User: What is the target, and where does the binder sit on it?

The target sequence is MKVFIISLGSVDSVVLENLAEDLKKVLKIDVSIPGSIILPEKAYSPEREQYSGDFILKYLNRIILSENGKLLGVTEEDLYAKGLNFIFGIAQISGRHAVISLSRLKGKMRERVLKEAVHELGHTFGLLHCKNKSCVMSFSNNLAEVDAKSSDFCSEHDFLM

The starting design, an 88-residue minibinder, is GPKISEETRQKVKEIFEDVFGDDMEEVLNQLDEDEAHDLLGEAYNRLEELAEEANPEDREKIYEYQGDLVDIMSEVYNRFHGAGWMIQ

Predicted starting complex, target first:
């Protein structure tokens, strides 16, 4: 199983390289950064100054990869989903695609980005939200909740075993 | 885990009753996708306001209700699009 990290718009390459290194260690899988795409103009809401997460997640279907794997889109732009003021990420449950935003993760960037990436990739492996607040699959509404959880799965969600 | 105070529990109940009436599932099943997400978003935002004023233990429980609402938003999406997406 392999993960492809695709930047959506301009993204700091150091952030992507650190994320790839950290994902390899946590998930024990191969990770590559094959390139970038331009964020679709139709996903942008001028009123919100945000991109629609579900539009972008669907948009990733156009990307053809050299082999089977998970595709993790990473953007520095802020994301929303209908009904919410913002989201950290969105993923296909038991699917191939996930998207995360770096926009609100500043301060403890490397740790927060890793937790969000592992969380959304967990959804692509079929994992749902966990009630154990220390599990990476626990729902996070804000940075305090992100910082309080681990980058690891709890025993009930450890599909790598 | 954290226990919610009776005062905060009653305020949460009032928010859900005010937004969804007596039967949230029945109301949501009669709405289109945009209307359902707008209504779920209203409940979410009211819970956010309540959480801002709550003590830490109550706040944690309010966040759990917000997580439940986001799960329902994902279920609504799946109903209308035939795909399983997880928001957050």
């Amino acid at each position: 199983m392999k993960v492809f990290i695709i930047s959506l718009g301009s993204v700091d390459s150091v952030v992507l390289e650190n994320l790839a290194e950290d994902l390899k260690k946590v998930l024990k899988i191969d990770v590559s950064i094959p390139g970038s795409i331009i964020l679709p103009e139709k996903a942008y809401s001028p009123e919100r100054e945000q991109y629609s997460g579900d539009f972008i997640l669907k948009y990733l279907n156009r990307i053809i990869l050299s082999e089977n794997g998970k595709l993790l889109g990473v953007t520095e732009e802020d994301l929303y989903a209908k009904g919410l003021n913002f989201i950290f990420g969105i993923a296909q449950i038991s699917g191939r695609h996930a998207v995360i935003s770096l926009s609100r993760l500043k301060g403890k960037m490397r740790e927060r980005v890793l937790k969000e990436a592992v969380h959304e990739l967990g959804h692509t492996f079929g994992l749902l939200h966990c009630k154990n607040k220390s599990c990476v699959m626990s729902f996070s509404n804000n940075l305090a909740e992100v910082d309080a959880k681990s980058s690891d799965f709890c025993s009930e969600h450890d599909f790598l075993m | 885990g954290p226990k919610i105070s009776e005062e905060t529990r009653q305020k949460v109940k009032e928010i859900f009753e005010d937004v969804f009436g007596d039967d949230m599932e029945e109301v949501l099943n009669q709405l289109d996708e945009d209307e359902a997400h707008d209504l779920l978003g209203e409940a979410y935002n009211r819970l956010e306001e309540l959480a801002e004023e709550a003590n830490p233990e109550d706040r944690e429980k309010i966040y759990e209700y917000q997580g439940d609402l986001v799960d329902i938003m994902s279920e609504v999406y799946n109903r209308f699009h035939g795909a399983g997406w997880m928001i957050q």

Reply: The target is archemetzincin, an archaeal zinc metalloprotease. The binder's tail pairs with the target strand running from Gly89 to Gln92, beside His119, His123 and His129. Its third and fourth helices cover target loops carrying Lys82, Leu84, Phe139 and Asn141. Every structure here is modelled, and every binding outcome is a prediction from those models, not a measurement.

User: The first round changes the binder's aspartate 34 to glutamine and glutamine 88 to tyrosine. How would it fare against the starting baseline?

Reply: Likely far worse, with no reliable placement of the binder. Binder Asp34 forms a salt bridge with target Lys82, while Gln88 hydrogen-bonds to the backbone of target Phe88 and Gly89. Losing the charge or adding a bulky ring could be responsible.

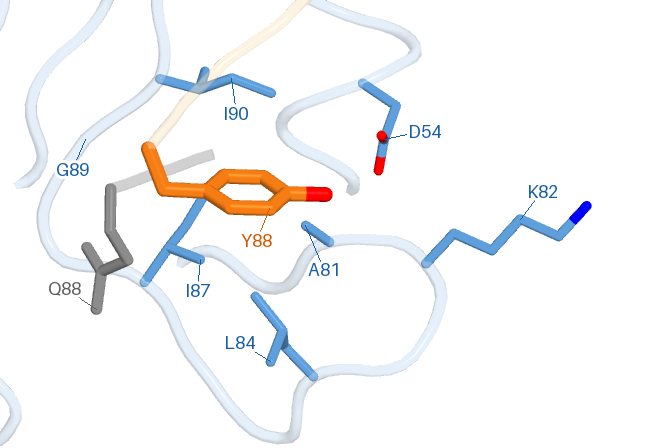
Glutamine 88 to tyrosine is shown with target Ile87, Gly89 and Ile90, the old side chain in gray, the new in orange and the target in blue. Each close-up shows one of several predicted models, with close polar atoms joined by dashes; the text follows the consensus of the predictions, so the two can differ.

User: What impact does methionine 86 to isoleucine, in the tail strand, have?

Reply: Predicted binding strength increases, making this the baseline. Isoleucine keeps the backbone hydrogen bond to target Ala91 and the packing against Ile93, His123 and His129, trading Leu128 for contact with Ala91. Its branched side chain favors strands, which may steady the pairing.

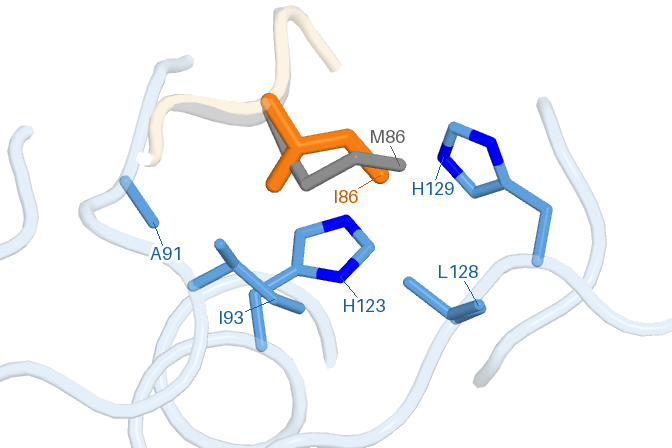
Methionine 86 to isoleucine is shown with target Ala91, Ile93, His123, Leu128 and His129.

User: Is binding preserved, improved or reduced after asparagine 45 to phenylalanine, glutamate 64 to arginine, isoleucine 86 to leucine and isoleucine 87 to methionine?

Reply: Greatly reduced in the prediction, which finds no dependable arrangement. Binder Asn45 can no longer offer its hydrogen bond to target Asn85, arginine brings positive charge to a position facing target Lys133, and the strand loses its isoleucines. Any of these could contribute.

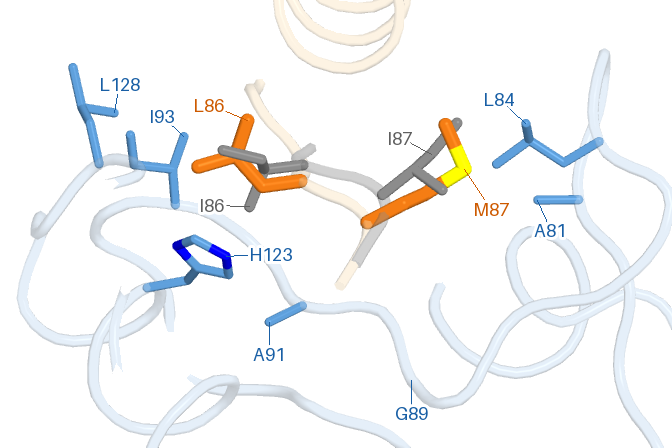
Isoleucine 86 to leucine and isoleucine 87 to methionine are shown with target Ala81, Ala91 and Ile93.

User: Is glycine 67 to methionine, in the fourth helix, deleterious?

Reply: Yes, it is predicted to be severely so. Glycine only grazes target Phe139 and Asn141, whereas methionine lies against His129, Lys131 and Phe139. However, binder Asn45 and Tyr63 lose hydrogen bonds to target Asn85 and Asn141, so the added bulk may unsettle these particular neighbors.

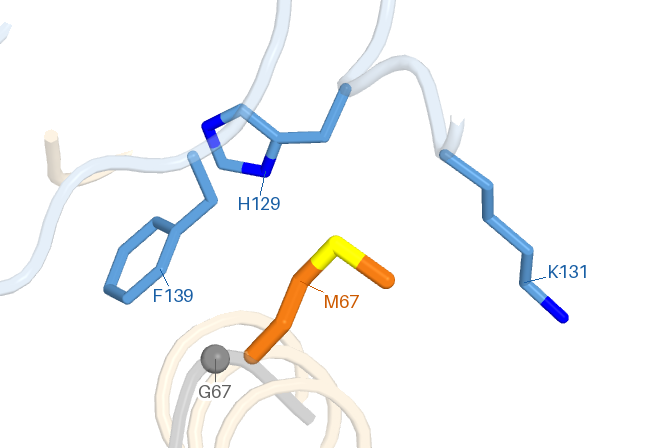
Glycine 67 to methionine is shown with target His129, Lys131 and Phe139.

User: How would glutamate 60 to asparagine, earlier in that helix, compare?

Reply: Likely on par with the baseline, which stays. Both side chains merely brush target Lys133, so the charge here probably contributes little.

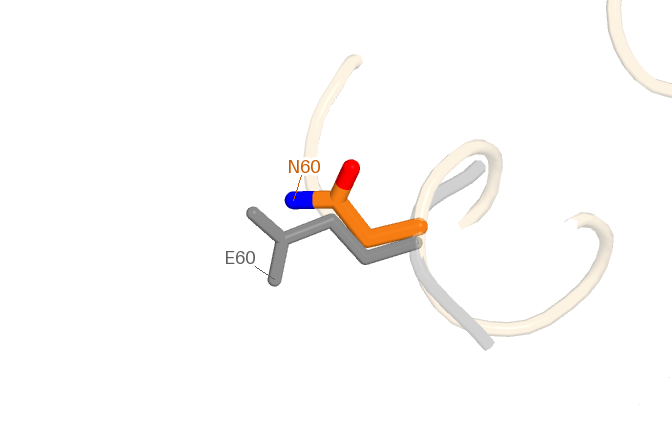
Glutamate 60 to asparagine is shown with no target residue close enough to draw.

User: What do glutamate 64 to aspartate and glycine 84 to aspartate do?

Reply: Computed binding strength rises, and both carry forward. Binder Asp64 makes a salt bridge with target Lys133, where glutamate only packed. Binder Asp84, in the loop before the strand, retains the backbone hydrogen bond to target Ile93. The new charge pair is a plausible cause, but neither replacement is tested alone.

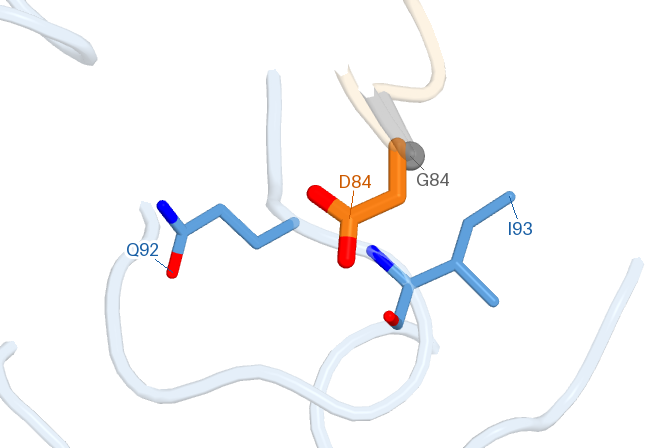
Glycine 84 to aspartate is shown with target Gln92 and Ile93.

User: Do histidine 37 to alanine and tyrosine 63 to arginine preserve, improve or reduce binding?

Reply: Predicted binding is preserved, and the baseline is unchanged. Binder Ala37 still touches target Lys82. Arg63 gives up tyrosine's hydrogen bonds to target Asn141 and Asn142 but forms a salt bridge with Glu145, perhaps an even exchange.

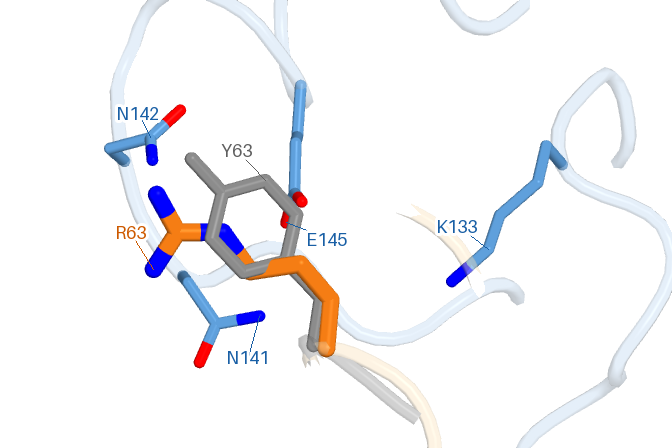
Tyrosine 63 to arginine is shown with target Asn141, Asn142 and Glu145.

User: Is it harmful to combine tyrosine 63 to tryptophan, glycine 67 to glutamate, isoleucine 87 to phenylalanine and glutamine 88 to glutamate?

Reply: Yes, modelled binding is far weaker. Binder Glu67 gains salt bridges to target Lys131 and Lys133, and Phe87 reaches target Ile90. But Trp63 loses the hydrogen bond to target Asn142, and Glu88 leaves target Phe139 to sit near Glu120. Repulsion between these glutamates is a suspect, though not an isolated one.

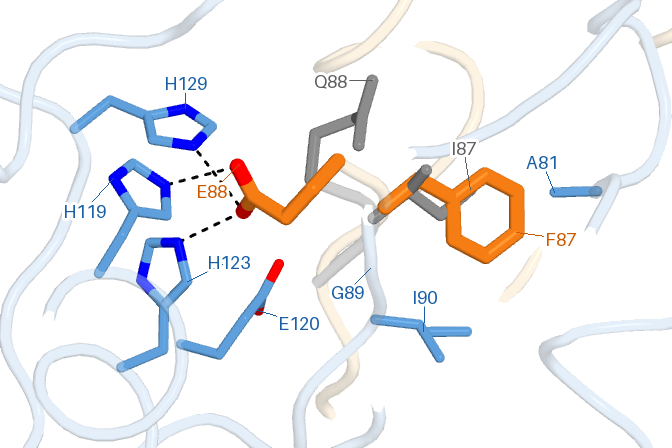
Glutamine 88 to glutamate and isoleucine 87 to phenylalanine are shown with target Ala81, Ile90, Glu120 and His123.

User: How would the binder fare with tyrosine 44 to histidine and isoleucine 86 to glutamine?

Reply: Likely far worse than the baseline. Binder His44, in the third helix, still meets target Leu84 and Asn141, and Gln86 keeps isoleucine's partners. Binder Gln88, though, loses hydrogen bonds to target Phe88 and His119. A polar amide may suit the surface at target Ile93 poorly, or the smaller ring at 44 may matter.

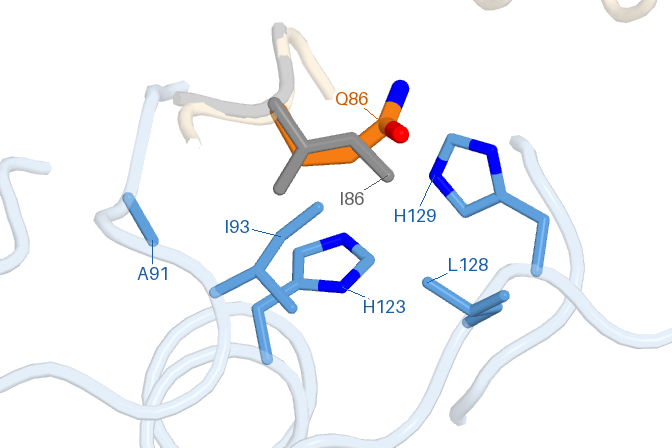
Isoleucine 86 to glutamine is shown with target Ala91, Ile93, His123 and His129.

User: What is the effect of methionine 73 to phenylalanine, in the fourth helix?

Reply: Predicted binding strength falls sharply. Both residues rest on target Gly83 and Leu84, and binder Gln88 slips off target Ile87. That hardly explains so large a drop, although a rigid ring may fit this loop less well.

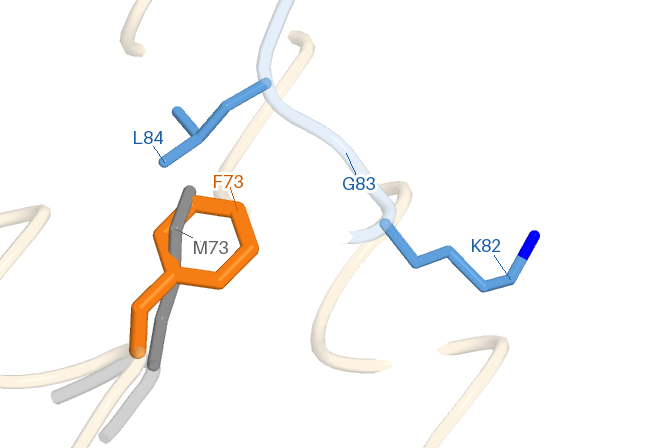
Methionine 73 to phenylalanine is shown with target Lys82, Gly83 and Leu84.

User: Is binding preserved, improved or reduced by tyrosine 77 to phenylalanine, further along?

Reply: Reduced, according to the prediction. Either ring packs against target Asp54, so the contacts leave this unexplained. Tyrosine's hydroxyl may simply be the better neighbor for a carboxylate.

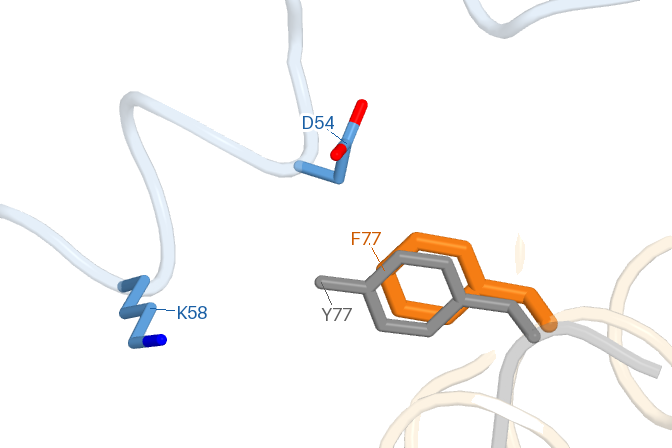
Tyrosine 77 to phenylalanine is shown with target Asp54 and Lys58.

User: Does tyrosine 44 to leucine hurt?

Reply: Yes, it is predicted to hurt greatly. Leucine cannot make tyrosine's hydrogen bond to target Asn141 and scarcely reaches Leu84. Binder Gln88 again loses hydrogen bonds to target Phe88 and His119, suggesting that tyrosine's reach helps position the wider interface.

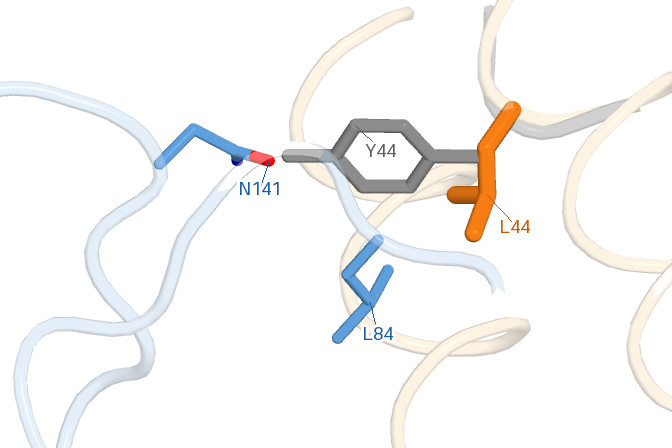
Tyrosine 44 to leucine is shown with target Leu84 and Asn141.

User: How would aspartate 64 to serine, valine 70 to methionine, tyrosine 77 to phenylalanine and glutamine 88 to glutamate fare together?

Reply: Likely far worse, and the model cannot seat the binder with confidence. Serine removes the charge facing target Lys133, and methionine lengthens a side chain packed against target Leu84 and Phe139. Binder Phe77 is already unfavorable alone, and Glu88 may again repel target Glu120. Their shares cannot be separated.

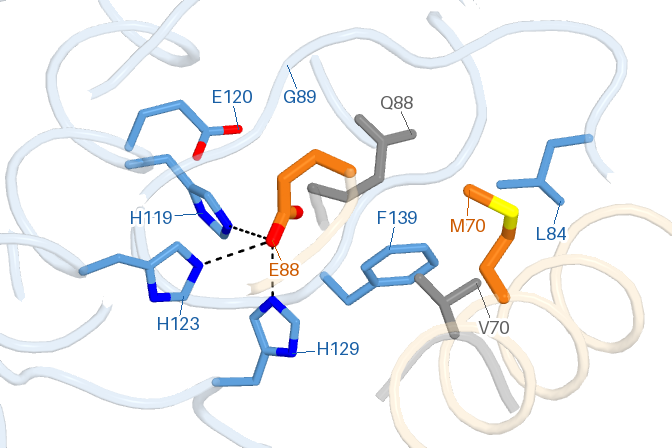
Glutamine 88 to glutamate and valine 70 to methionine are shown with target Leu84, Glu120 and Phe139.

User: What impact do tyrosine 63 to arginine, glycine 67 to methionine, aspartate 71 to glutamate and tryptophan 85 to isoleucine have?

Reply: Predicted binding strength increases, and all four enter the baseline. Binder Arg63 pairs with target Glu145, Met67 covers target His129, Lys131 and Phe139, and Glu71 retains aspartate's hydrogen bond to His129. Ile85 keeps target Leu57 and exchanges Asp54, Lys58 and Gln92 for hydrophobic Ile90. Binder Glu48 also regains a hydrogen bond to target Asn141.

Met67 alone is strongly unfavorable on an earlier baseline, so its changed surroundings may accommodate it. No single replacement can take the credit.

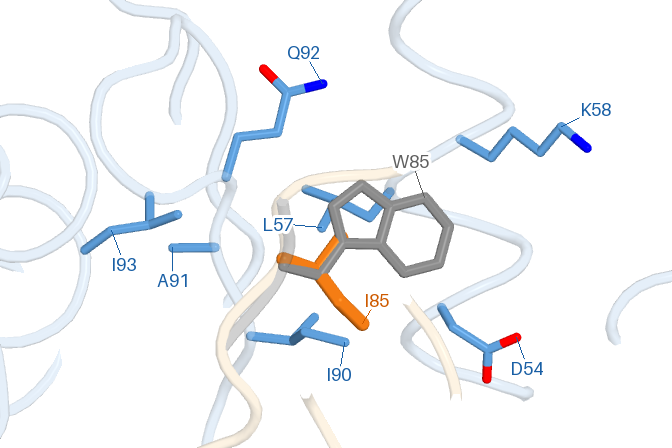
Tryptophan 85 to isoleucine is shown with target Asp54, Leu57, Lys58, Ile90 and Gln92.

User: Do methionine 73 to leucine and glutamine 88 to asparagine preserve, improve or reduce binding?

Reply: Computed binding is preserved, and the baseline stands. Binder Leu73 keeps target Leu84 but loses Gly83. Asn88 retains glutamine's hydrogen bonds while giving up packing on target Phe88, and binder Tyr77 gains a hydrogen bond to target Asp54. A shorter amide seems tolerable in this pairing.

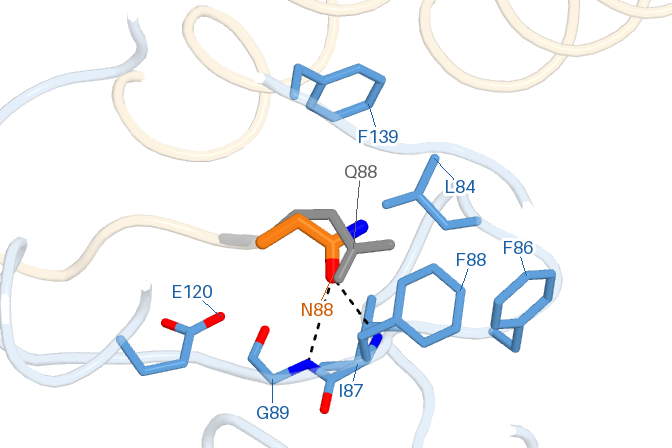
Glutamine 88 to asparagine is shown with target Ile87, Phe88, Gly89 and Phe139.

User: Which design is best overall?

Reply: The round 14 design, predicted to bind far better than the start through a confidently modelled interface. It carries Arg63, Asp64, Met67, Glu71, Asp84, Ile85 and Ile86.

Its sequence is GPKISEETRQKVKEIFEDVFGDDMEEVLNQLDEDEAHDLLGEAYNRLEELAEEANPEDREKIRDYQMDLVEIMSEVYNRFHGADIIIQ

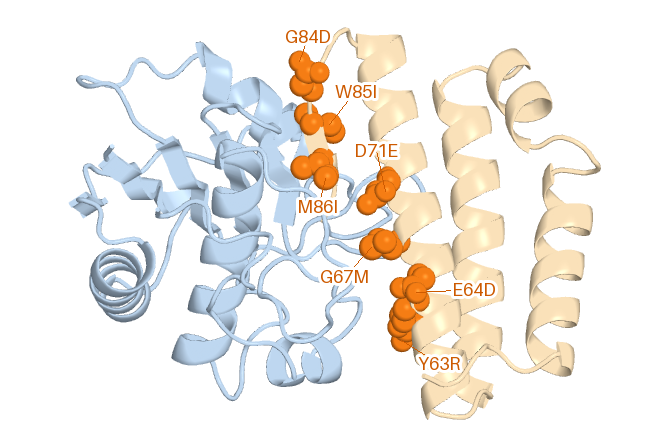
The final complex shows the target in pale blue, the binder in pale orange and the side chains that differ from the start as orange spheres.

User: What does this target want from a binder?

Reply: The predictions favor a hydrophobic strand paired with target Ala91, especially isoleucine at binder position 86, ending in a neutral amide at 88. On the helices, they favor Tyr44 spanning target Leu84 and Asn141, Tyr77 beside target Asp54, and nonaromatic hydrophobic side chains at 70 and 73 over target Leu84. The best design also matches charges, with binder Asp34, Arg63 and Asp64 facing target Lys82, Glu145 and Lys133, though none is tested alone.

The predictions argue against leucine at binder position 44 and phenylalanine at 73 or 77. Tyrosine or glutamate at 88 and glutamine at 86 are suspect, but appear only alongside other replacements. Methionine at 67 is favored only together with the replacements that accompany it.